Q: The target is a bacterial DUF1330 domain-containing protein.

Target sequence: MSKVIQVVVYKSVSDPEKLAAYAVLARPAMEKAGAKFIARGVPFAVKEDGEAVRTIVIEWESMEAAENGYNSPDYQNALKALDNGAKRAFMYLDAD

Starting nanobody, numbered sequentially along the chain: DVQLVESGGGLVQPGGSLRLSCAASGFTISDYVMSWFRQAPGKEREFIGAISGKSGRLYYAVSEKGRFTISRDNSKNTLYLQMNSLRPEDTAVYYCAAHKFDDDYADFDVVSYWGQGTLVTVSS

Modelled complex:
């Protein structure tokens, strides 16, 4: 099975406290599900229409692993803690 | 100079109770998401629960079955974990941590500070 790359781009953060709570719950849930964090932060360089917004790159062994992570009870609990405190885009690609 | 110091660990019999304390200095705990984690020998660190900053909202791991209760005393700048009905599988090093989203950091990320841990041993 080919590996999957998940790219997360933050659109806005309206409640930093809720985002911190989300991160506390979500990070262990994702690691337990098999997430490998490749990169995270604000891009130090952008070109063309790129945006310097918080970006996270995660590697998964398969799309099934990524789906199981997202649907896991621990991650869904983290989403409750987020409670509209941030807007994100989740995008999934086949790894080369 | 942020510092977190856990205490209250020790040897306890199955079915017993312990209250762990986490004394914070260098910051105000109500400005942070405060959390408890544990790590048993040979196992991954496990989230137990958290209490959010100003609101005081409580979050527990889905697997938590109501034996553990998180509280804080803001006047003492101290976080607590009350553990009841302890079992041998609760044997672990218990850590408190403080988390804050800080958009002033270059990474625009959640900053976390960790205590050194306190050992809890549940054994007959």
């Amino acid at each position: 099975m080919s590996k999957v790359i998940q790219v997360v781009v933050y659109k806005s953060v309206s409640d930093p406290e809720k985002l911190a709570a989300y991160a506390v719950l979500a990070r262990p849930a994702m690691e337990k599900a098999g997430a490998k964090f490749i990169a995270r932060g604000v891009p130090f360089a952008v070109k063309e229409d790129g945006e310097a917004v918080r970006t996270i790159v995660i590697e998964w062994e398969s799309m099934e692993a990524a789906e199981n992570g997202y649907n896991s009870p621990d991650y869904q609990n983290a989403l409750k803690a987020l409670d509209n405190g941030a807007k994100r885009a989740f995008m999934y690609l086949d790894a080369d | 100079d942020v510092q977190l110091v856990e205490s209250g660990g020790g040897l306890v019999q199955p079915g017993g109770s312990l209250r762990l304390s986490c004394a914070a200095s260098g910051f105000t705990i109500s400005d942070y998401v405060m959390s408890w984690f544990r790590q048993a020998p040979g196992k991954e660190r496990e989230f137990i629960g958290a209490i959010s900053g100003k609101s005081g909202r409580l979050y527990y791991a889905v697997s938590e079955k109501g034996r553990f209760t998180i509280s804080r005393d803001n006047s003492k700048n101290t976080l607590y974990l009350q553990m009841n009905s302890l079992r041998p599988e609760d044997t672990a090093v218990y850590y408190c941590a403080a988390h804050k989203f800080d958009d002033d950091y270059a990474d625009f990320d959640v900053v976390s500070y960790w205590g050194q841990g306190t050992l809890v041993t549940v054994s007959s």

A: All the structures and binding outcomes here are computed predictions, not measurements.

Q: Tell me if the nanobody swap A106T compromises binding.

A: No, predicted binding is about the same, and the starting design stays the baseline. Alanine and threonine at this CDR3 position both just graze target V42. Nearby, binder D109 loses its salt bridge to target R27 and its packing against target R54, at no evident cost.

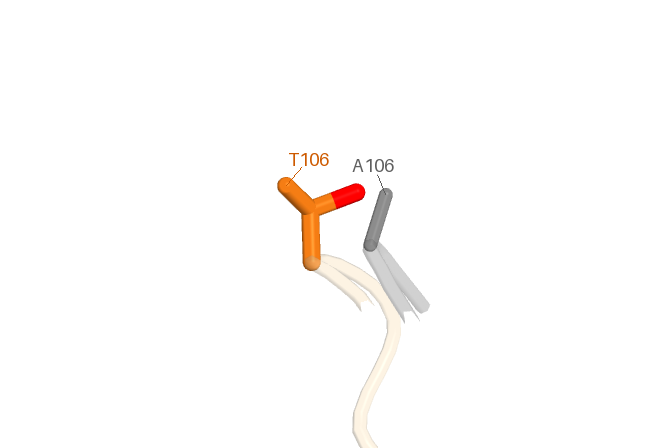
A106T, with the old side chain gray and the new one orange; target residues, blue in these close-ups, are too distant to appear here. Here and below, any dashes link polar atoms that lie close in one sampled model; the description keeps to bonds found in a majority of the models.

Q: Is binding better after G53L+Y59H+F108H, or not?

A: Not. It's predicted to be far worse, with no reliable placement on the target. In the baseline, the backbone of CDR2's G53 hydrogen-bonds to target E17, and binder Y59 lies against target A21, L25 and A81. CDR3's F108 contacts target V13, V42 and R54. Leucine may crowd the loop, and histidines may be too polar for those surfaces, but the effects can't be separated.

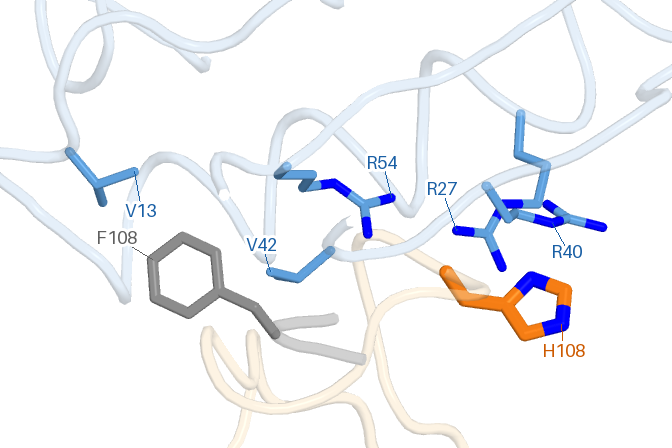
F108H, laid onto the baseline pose, with target V13, R27, R40, V42 and R54.

Q: Classify the effect of Y105Q on binding to the target as increased, decreased, or unchanged.

A: Essentially unchanged in the prediction, so the baseline stands. Neither side chain holds a lasting contact from this CDR3 position, which may explain the tolerance. Binder V62 picks up target D74, while binder D109 loses its salt bridge to target R27.

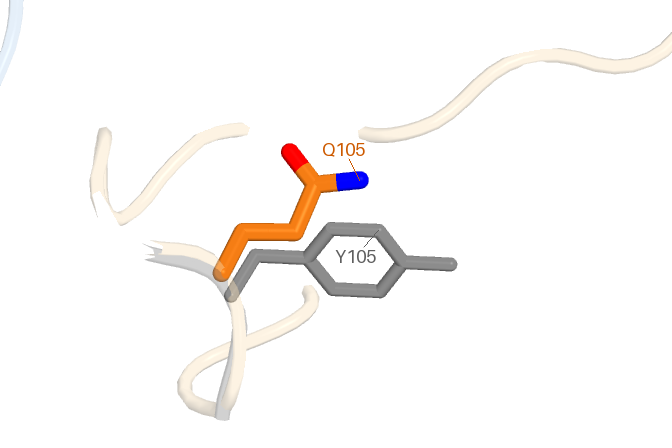
Y105Q, with no target residue near enough to draw.

Q: Does V110T help or hurt?

A: Neither, as modelled, and valine stays. V110 in CDR3 rests against A20 and A23 on a target helix. Threonine, similar in shape but more polar, keeps neither contact, and binder F108 and D109 lose some packing too. Those contacts seem individually dispensable.

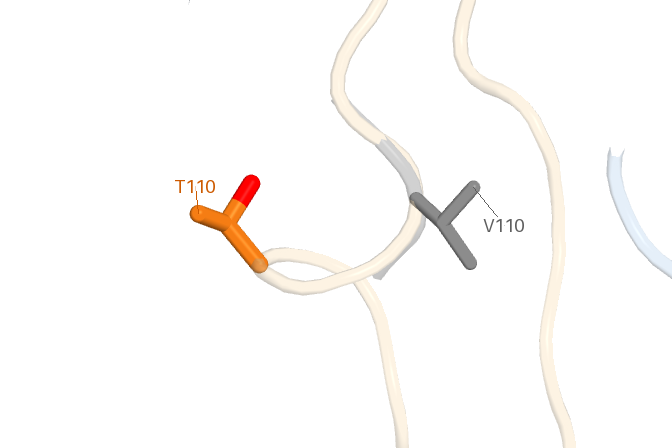
V110T, with the old binder laid onto the new pose and no target residue in range.

Q: Tell me if S52A compromises binding.

A: It doesn't; it strengthens predicted binding, and this candidate becomes the baseline. Both serine and alanine at this CDR2 position sit against target E17, so the contacts don't explain the gain. Possibly it helps to remove a hydroxyl that is partly buried without a good partner.

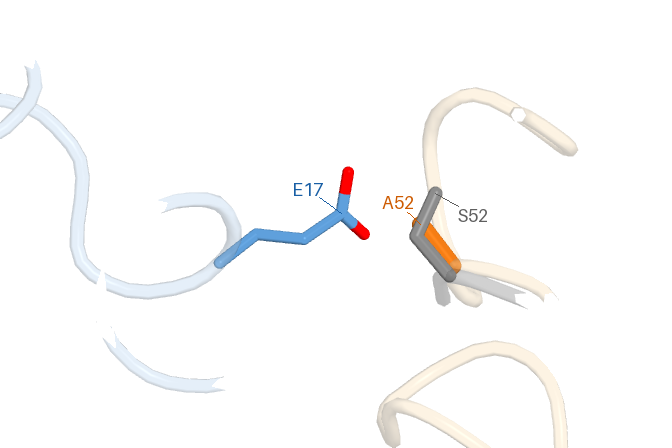
S52A beside target E17.

Q: Is binding better after H99I, or not?

A: Not. It's computed to be worse. Isoleucine keeps this CDR3 position's contact with target V24, but the loop's other contacts change. Binder F101 trades target V13 and L19 for E17, and binder F108 leaves target V42, although binder A106 gains a backbone hydrogen bond to target R54. Histidine may help shape the loop.

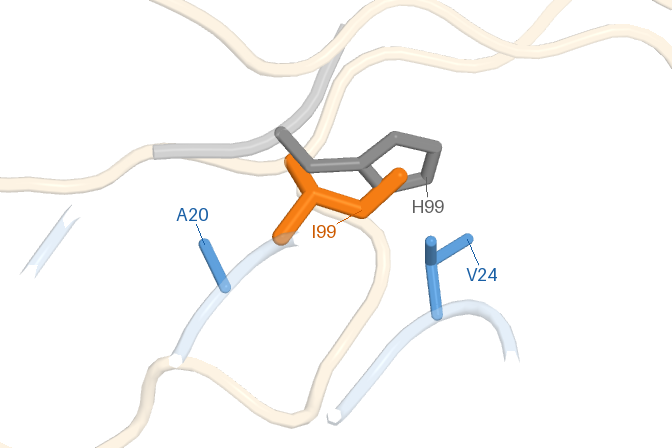
H99I with target A20 and V24.

Q: Classify binding after G53Y+K54R+D109W as increased, decreased, or unchanged.

A: Decreased, by prediction. In CDR2, both new residues keep their backbone hydrogen bonds to target E17, while packing against it passes from binder position 54 to 53. In CDR3, tryptophan lies against target Y10 and R54 but gives up D109's salt bridges to target R27 and R54. Losing that charge pairing may matter, though no swap is isolated.

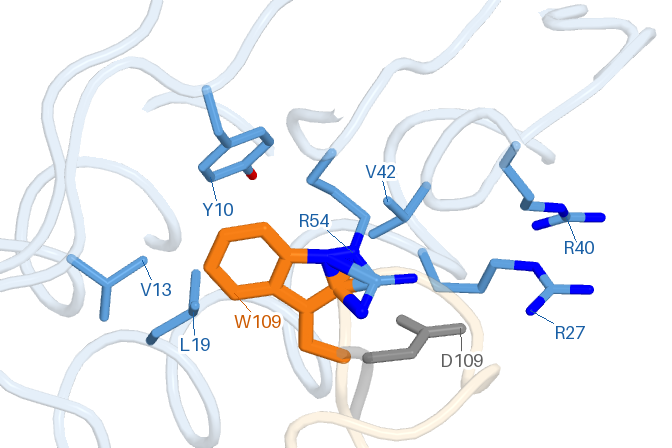
D109W among target Y10, V13, L19, R27, R40, V42 and R54.

Q: Does H99M help or hurt?

A: It hurts predicted binding, so histidine stays. Methionine also reaches target V24, but binder F37 loses its own contact there, and binder F101 again leaves target V13 and L19. With both a branched and a flexible replacement falling short, hydrophobic contact alone seems no substitute for histidine's flat, polar ring.

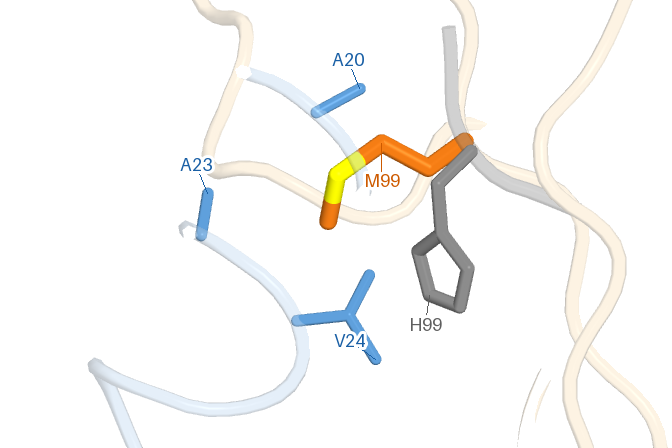
H99M with target A20, A23 and V24.

Q: Tell me if V110P compromises binding.

A: Yes, modelled binding is compromised. Proline keeps target A23 but loses A20. Binder F101 and F108 shed some packing, and binder S55 loses its backbone hydrogen bond to target E17. Since threonine loses both alanine contacts harmlessly, proline's constraint on the backbone is the likelier cause.

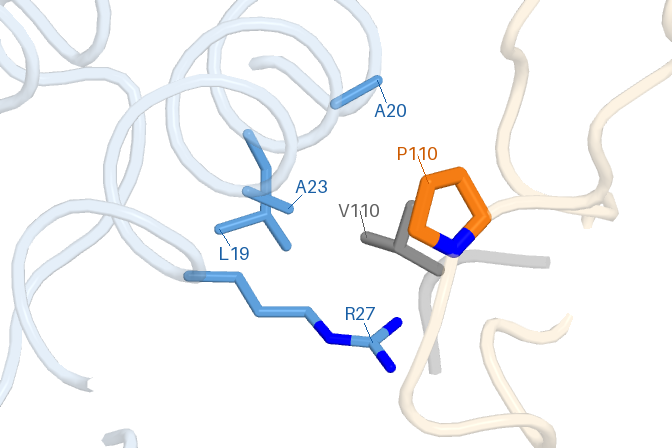
V110P with target L19, A20, A23 and R27.

Q: Is binding better after V110D, or not?

A: Not. It's expected to be worse. Aspartate leaves target A20 and A23 and only brushes R27. Binder G53 loses its hydrogen bond to target E17, and binder F101 slips off target V13 and L19. This nonpolar spot may tolerate a neutral, valine-shaped residue more readily than a charge.

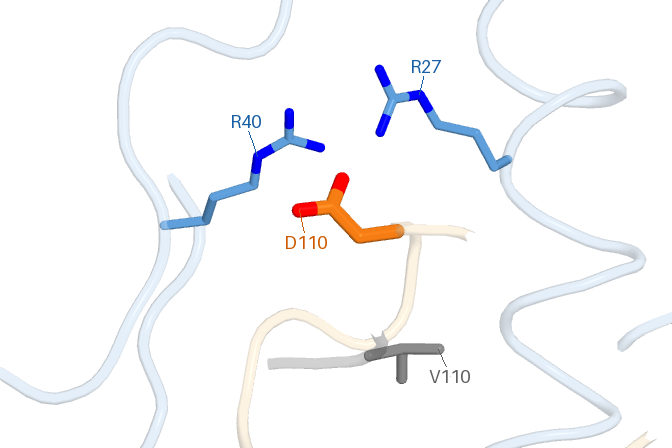
V110D with target R27 and R40, the old binder laid onto the new pose.

Q: Classify the effect of F101V on binding as increased, decreased, or unchanged.

A: Increased, in the prediction, and it joins S52A in the baseline. Phenylalanine in CDR3 spans target V13, P16 and L19, whereas valine sits against target P16 and E17. Binder V33 takes over from F37 in touching target V24. A compact side chain may let the loop settle better against the helix, even though binder G53 loses its bond to target E17 and binder F108 leaves target V42.

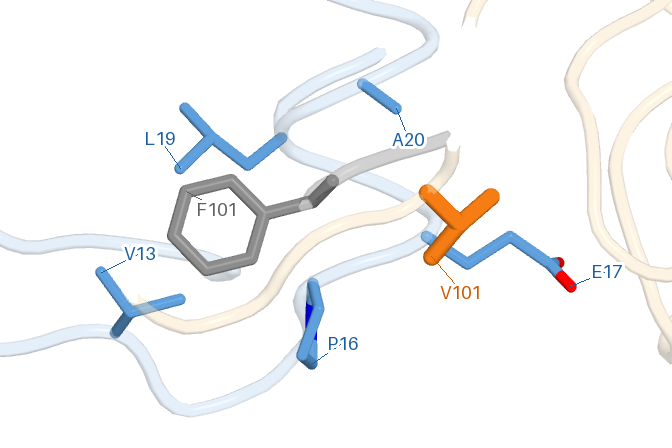
F101V with target V13, P16, E17, L19 and A20.

Q: Does D109M help or hurt?

A: Hurts, as computed. In this baseline, binder D109 only skims target R40. Methionine packs against target G41, V42 and R54, but the pose shifts, parting binder V33 from target V24 and binder V101 from target E17. There is no salt bridge to lose here, yet this arginine-rich patch may still prefer an acidic neighbour.

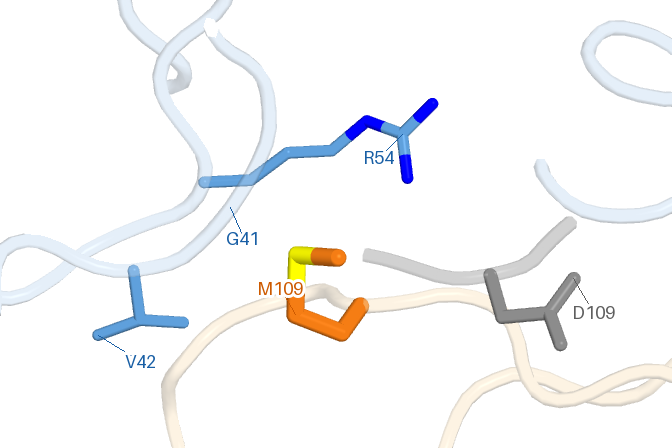
D109M with target G41, V42 and R54, the old binder laid onto the new pose.

Q: Tell me if S55R compromises binding.

A: Yes, predicted binding is severely compromised. S55 in CDR2 hydrogen-bonds to target E17 through both backbone and side chain. Arginine makes no stable contact, and binder A52 loses touch with that glutamate too. The charges are complementary, but the site apparently needs a small, precisely placed hydrogen-bond donor.

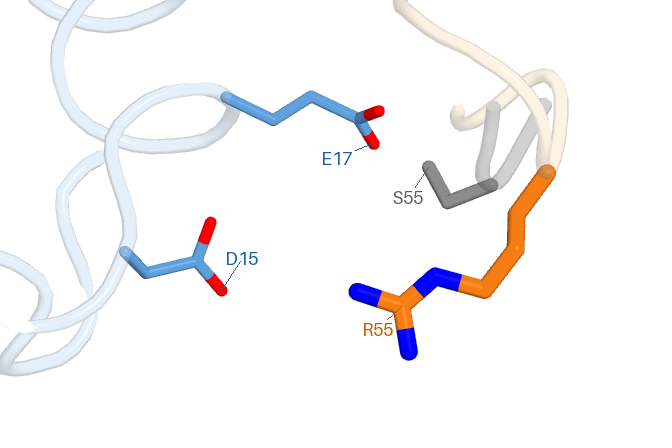
S55R with target D15 and E17.

Q: Is binding better after V33Y+D103M+D104G, or not?

A: Not. It's modelled as much worse, and no convincing bound arrangement emerges. V33 in CDR1 fits against target A20, A21 and V24. In CDR3, D103 only grazes target P16, and D104 grazes target V42 and R54. Tyrosine may be too bulky so near the helix, though the other swaps could contribute.

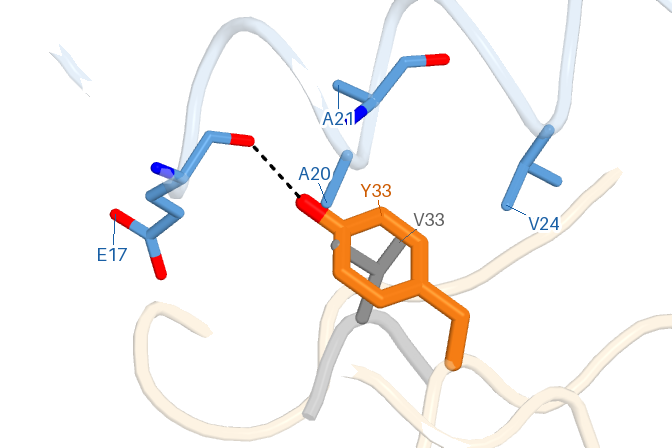
V33Y with target E17, A20, A21 and V24.

Q: Classify binding after D102T+D103P+Y105Q as increased, decreased, or unchanged.

A: Increased, by prediction, and all three CDR3 swaps enter the baseline. The aspartates had only skimmed target P16, and their replacements make no lasting contact. Q105 gives up Y105's backbone hydrogen bond to target R54 and just brushes target V13.

The pose shifts: binder F37 regains target V24 in place of binder V33, binder G53 bonds to target E17 again, and binder V101 trades target E17 for L19. The benefit looks indirect, perhaps from a reshaped or stiffer loop, and no single swap can take the credit.

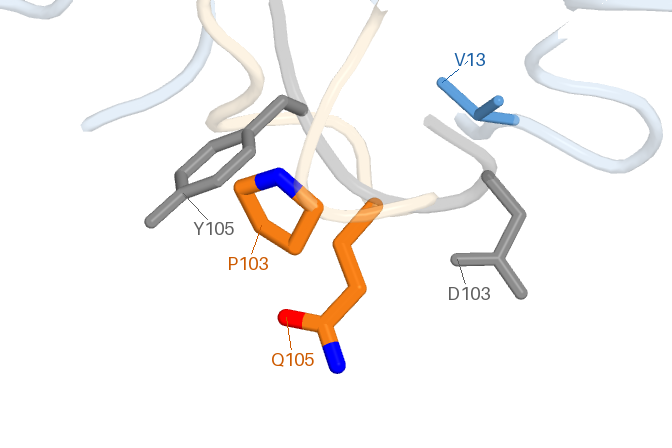
Y105Q and D103P with target V13, the old binder laid onto the new pose.

Q: Does V33L+Q105Y+A106I help or hurt?

A: It hurts predicted binding. Binder A106 nestles against target Y10, K11 and V53 and pairs backbone to backbone with target R54; isoleucine has only a backbone hydrogen bond to that arginine. Binder L33 adds target V24, and binder Y105 merely grazes target R54. The pose moves, and binder V101 loses target L19 and A20. Position 106 may now need a small residue, but this candidate doesn't isolate it.

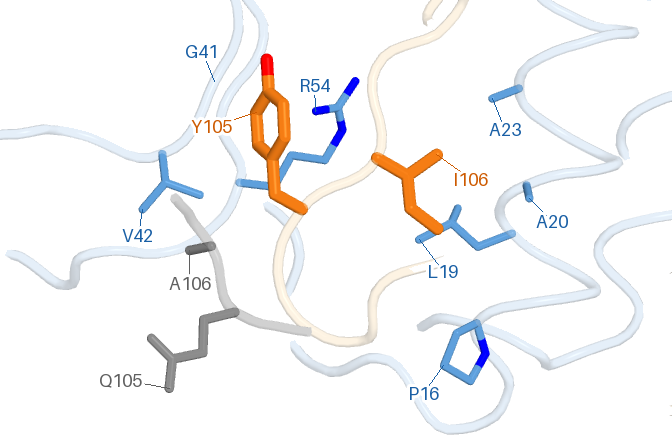
A106I and Q105Y with target P16, L19, A20, A23, G41, V42 and R54, the old binder laid onto the new pose.

Q: Tell me if V33Y+Y59I+F108Y compromises binding.

A: Yes, heavily in the prediction, which finds no dependable pose. Three packing sites change together: binder V33 against target A20 and A21, binder Y59 against target A21, L25 and A81, and binder F108 against target Y10, V13, L19 and R54. Added bulk, a lost ring or a buried hydroxyl could each be responsible. Both candidates containing V33Y fare very poorly, but neither tests it alone.

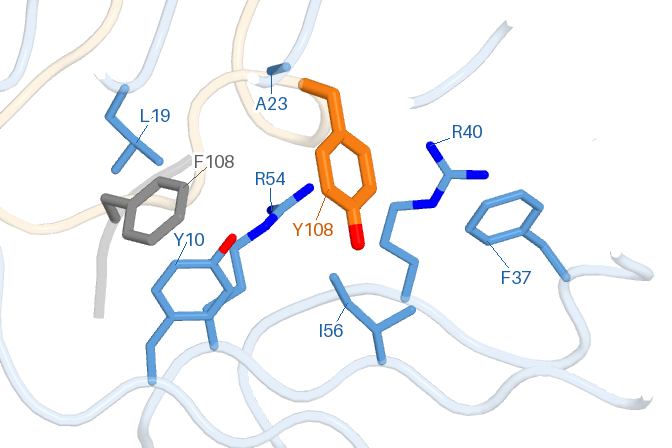
F108Y, laid onto the baseline pose, with target Y10, L19, A23, F37, R40, R54 and I56.

Q: Is binding better after R57K+T102S+D104L, or not?

A: Not. Computed binding is worse. Binder positions 57 in CDR2 and 102 in CDR3 have no persistent contact before or after. Binder D104 rests against target P16, which leucine fails to do, and binder A106 comes away from target Y10, K11 and V53. That suggests a disturbed CDR3 shape, without proving which swap causes it.

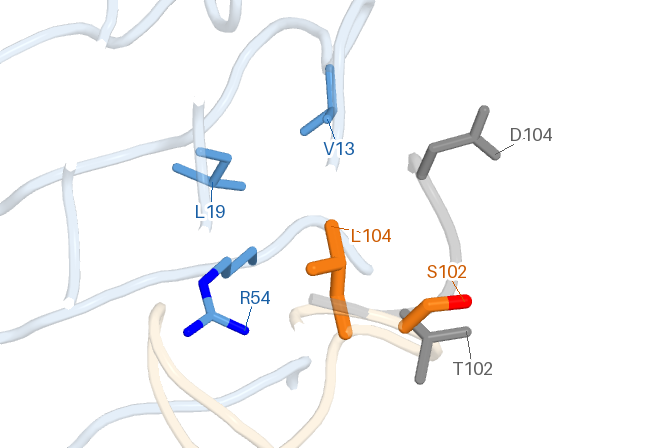
D104L and T102S with target V13, L19 and R54, the old binder laid onto the new pose.

Q: Classify the effect of S35L on binding as increased, decreased, or unchanged.

A: Sharply decreased, as modelled, with no trustworthy pose. S35 in CDR1 makes only slight contact with target V24, but that need not mean spare room. Leucine may crowd the helix or the neighbouring binder side chains that hold it.

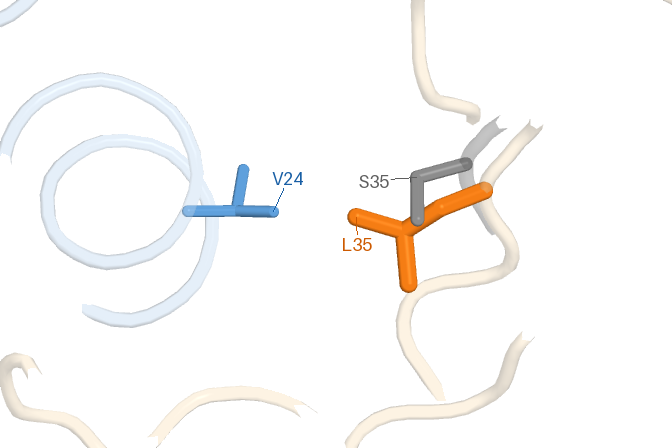
S35L beside target V24.

Q: Which design comes out best overall?

A: The one carrying S52A+F101V+D102T+D103P+Y105Q. It is predicted to bind far better than the start, with a confidently modelled interface.

Final sequence: DVQLVESGGGLVQPGGSLRLSCAASGFTISDYVMSWFRQAPGKEREFIGAIAGKSGRLYYAVSEKGRFTISRDNSKNTLYLQMNSLRPEDTAVYYCAAHKVTPDQADFDVVSYWGQGTLVTVSS

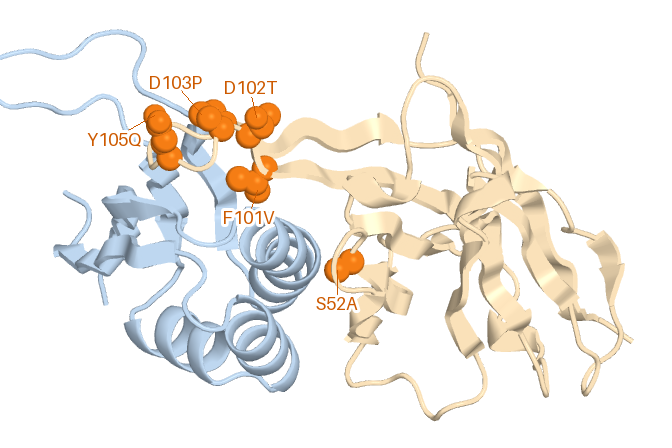
The final complex, with the target pale blue, the binder pale orange and side chains that differ from the start as orange spheres.

Q: What does this target want from a binder?

A: The predictions favor a close, mostly nonpolar fit over target A20, A21, V24 and L25, supplied by binder V33, F37, F47, Y59 and H99, with a small S35 alongside. Framework Y60 and V62 extend the interface to target N77 and P73. Around target E17, they favor alanine at binder position 52, backbone hydrogen bonds from 53 to 55, and the hydroxyl of S55.

In CDR3, they favor a compact V101 against target P16, L19 and A20. The best design also places binder D104 against target P16, a small A106 beside target Y10, K11 and V53, an aromatic F108 against target Y10, V13 and L19, and an acidic D109 at target R54.

They argue against large side chains at binder positions 35 and 55, aliphatic replacements for H99, hydrophobic ones for D109, and proline or aspartate at 110. Bulk at 33, and at 106 in the final loop, is also suspect, though only on the evidence of combined swaps.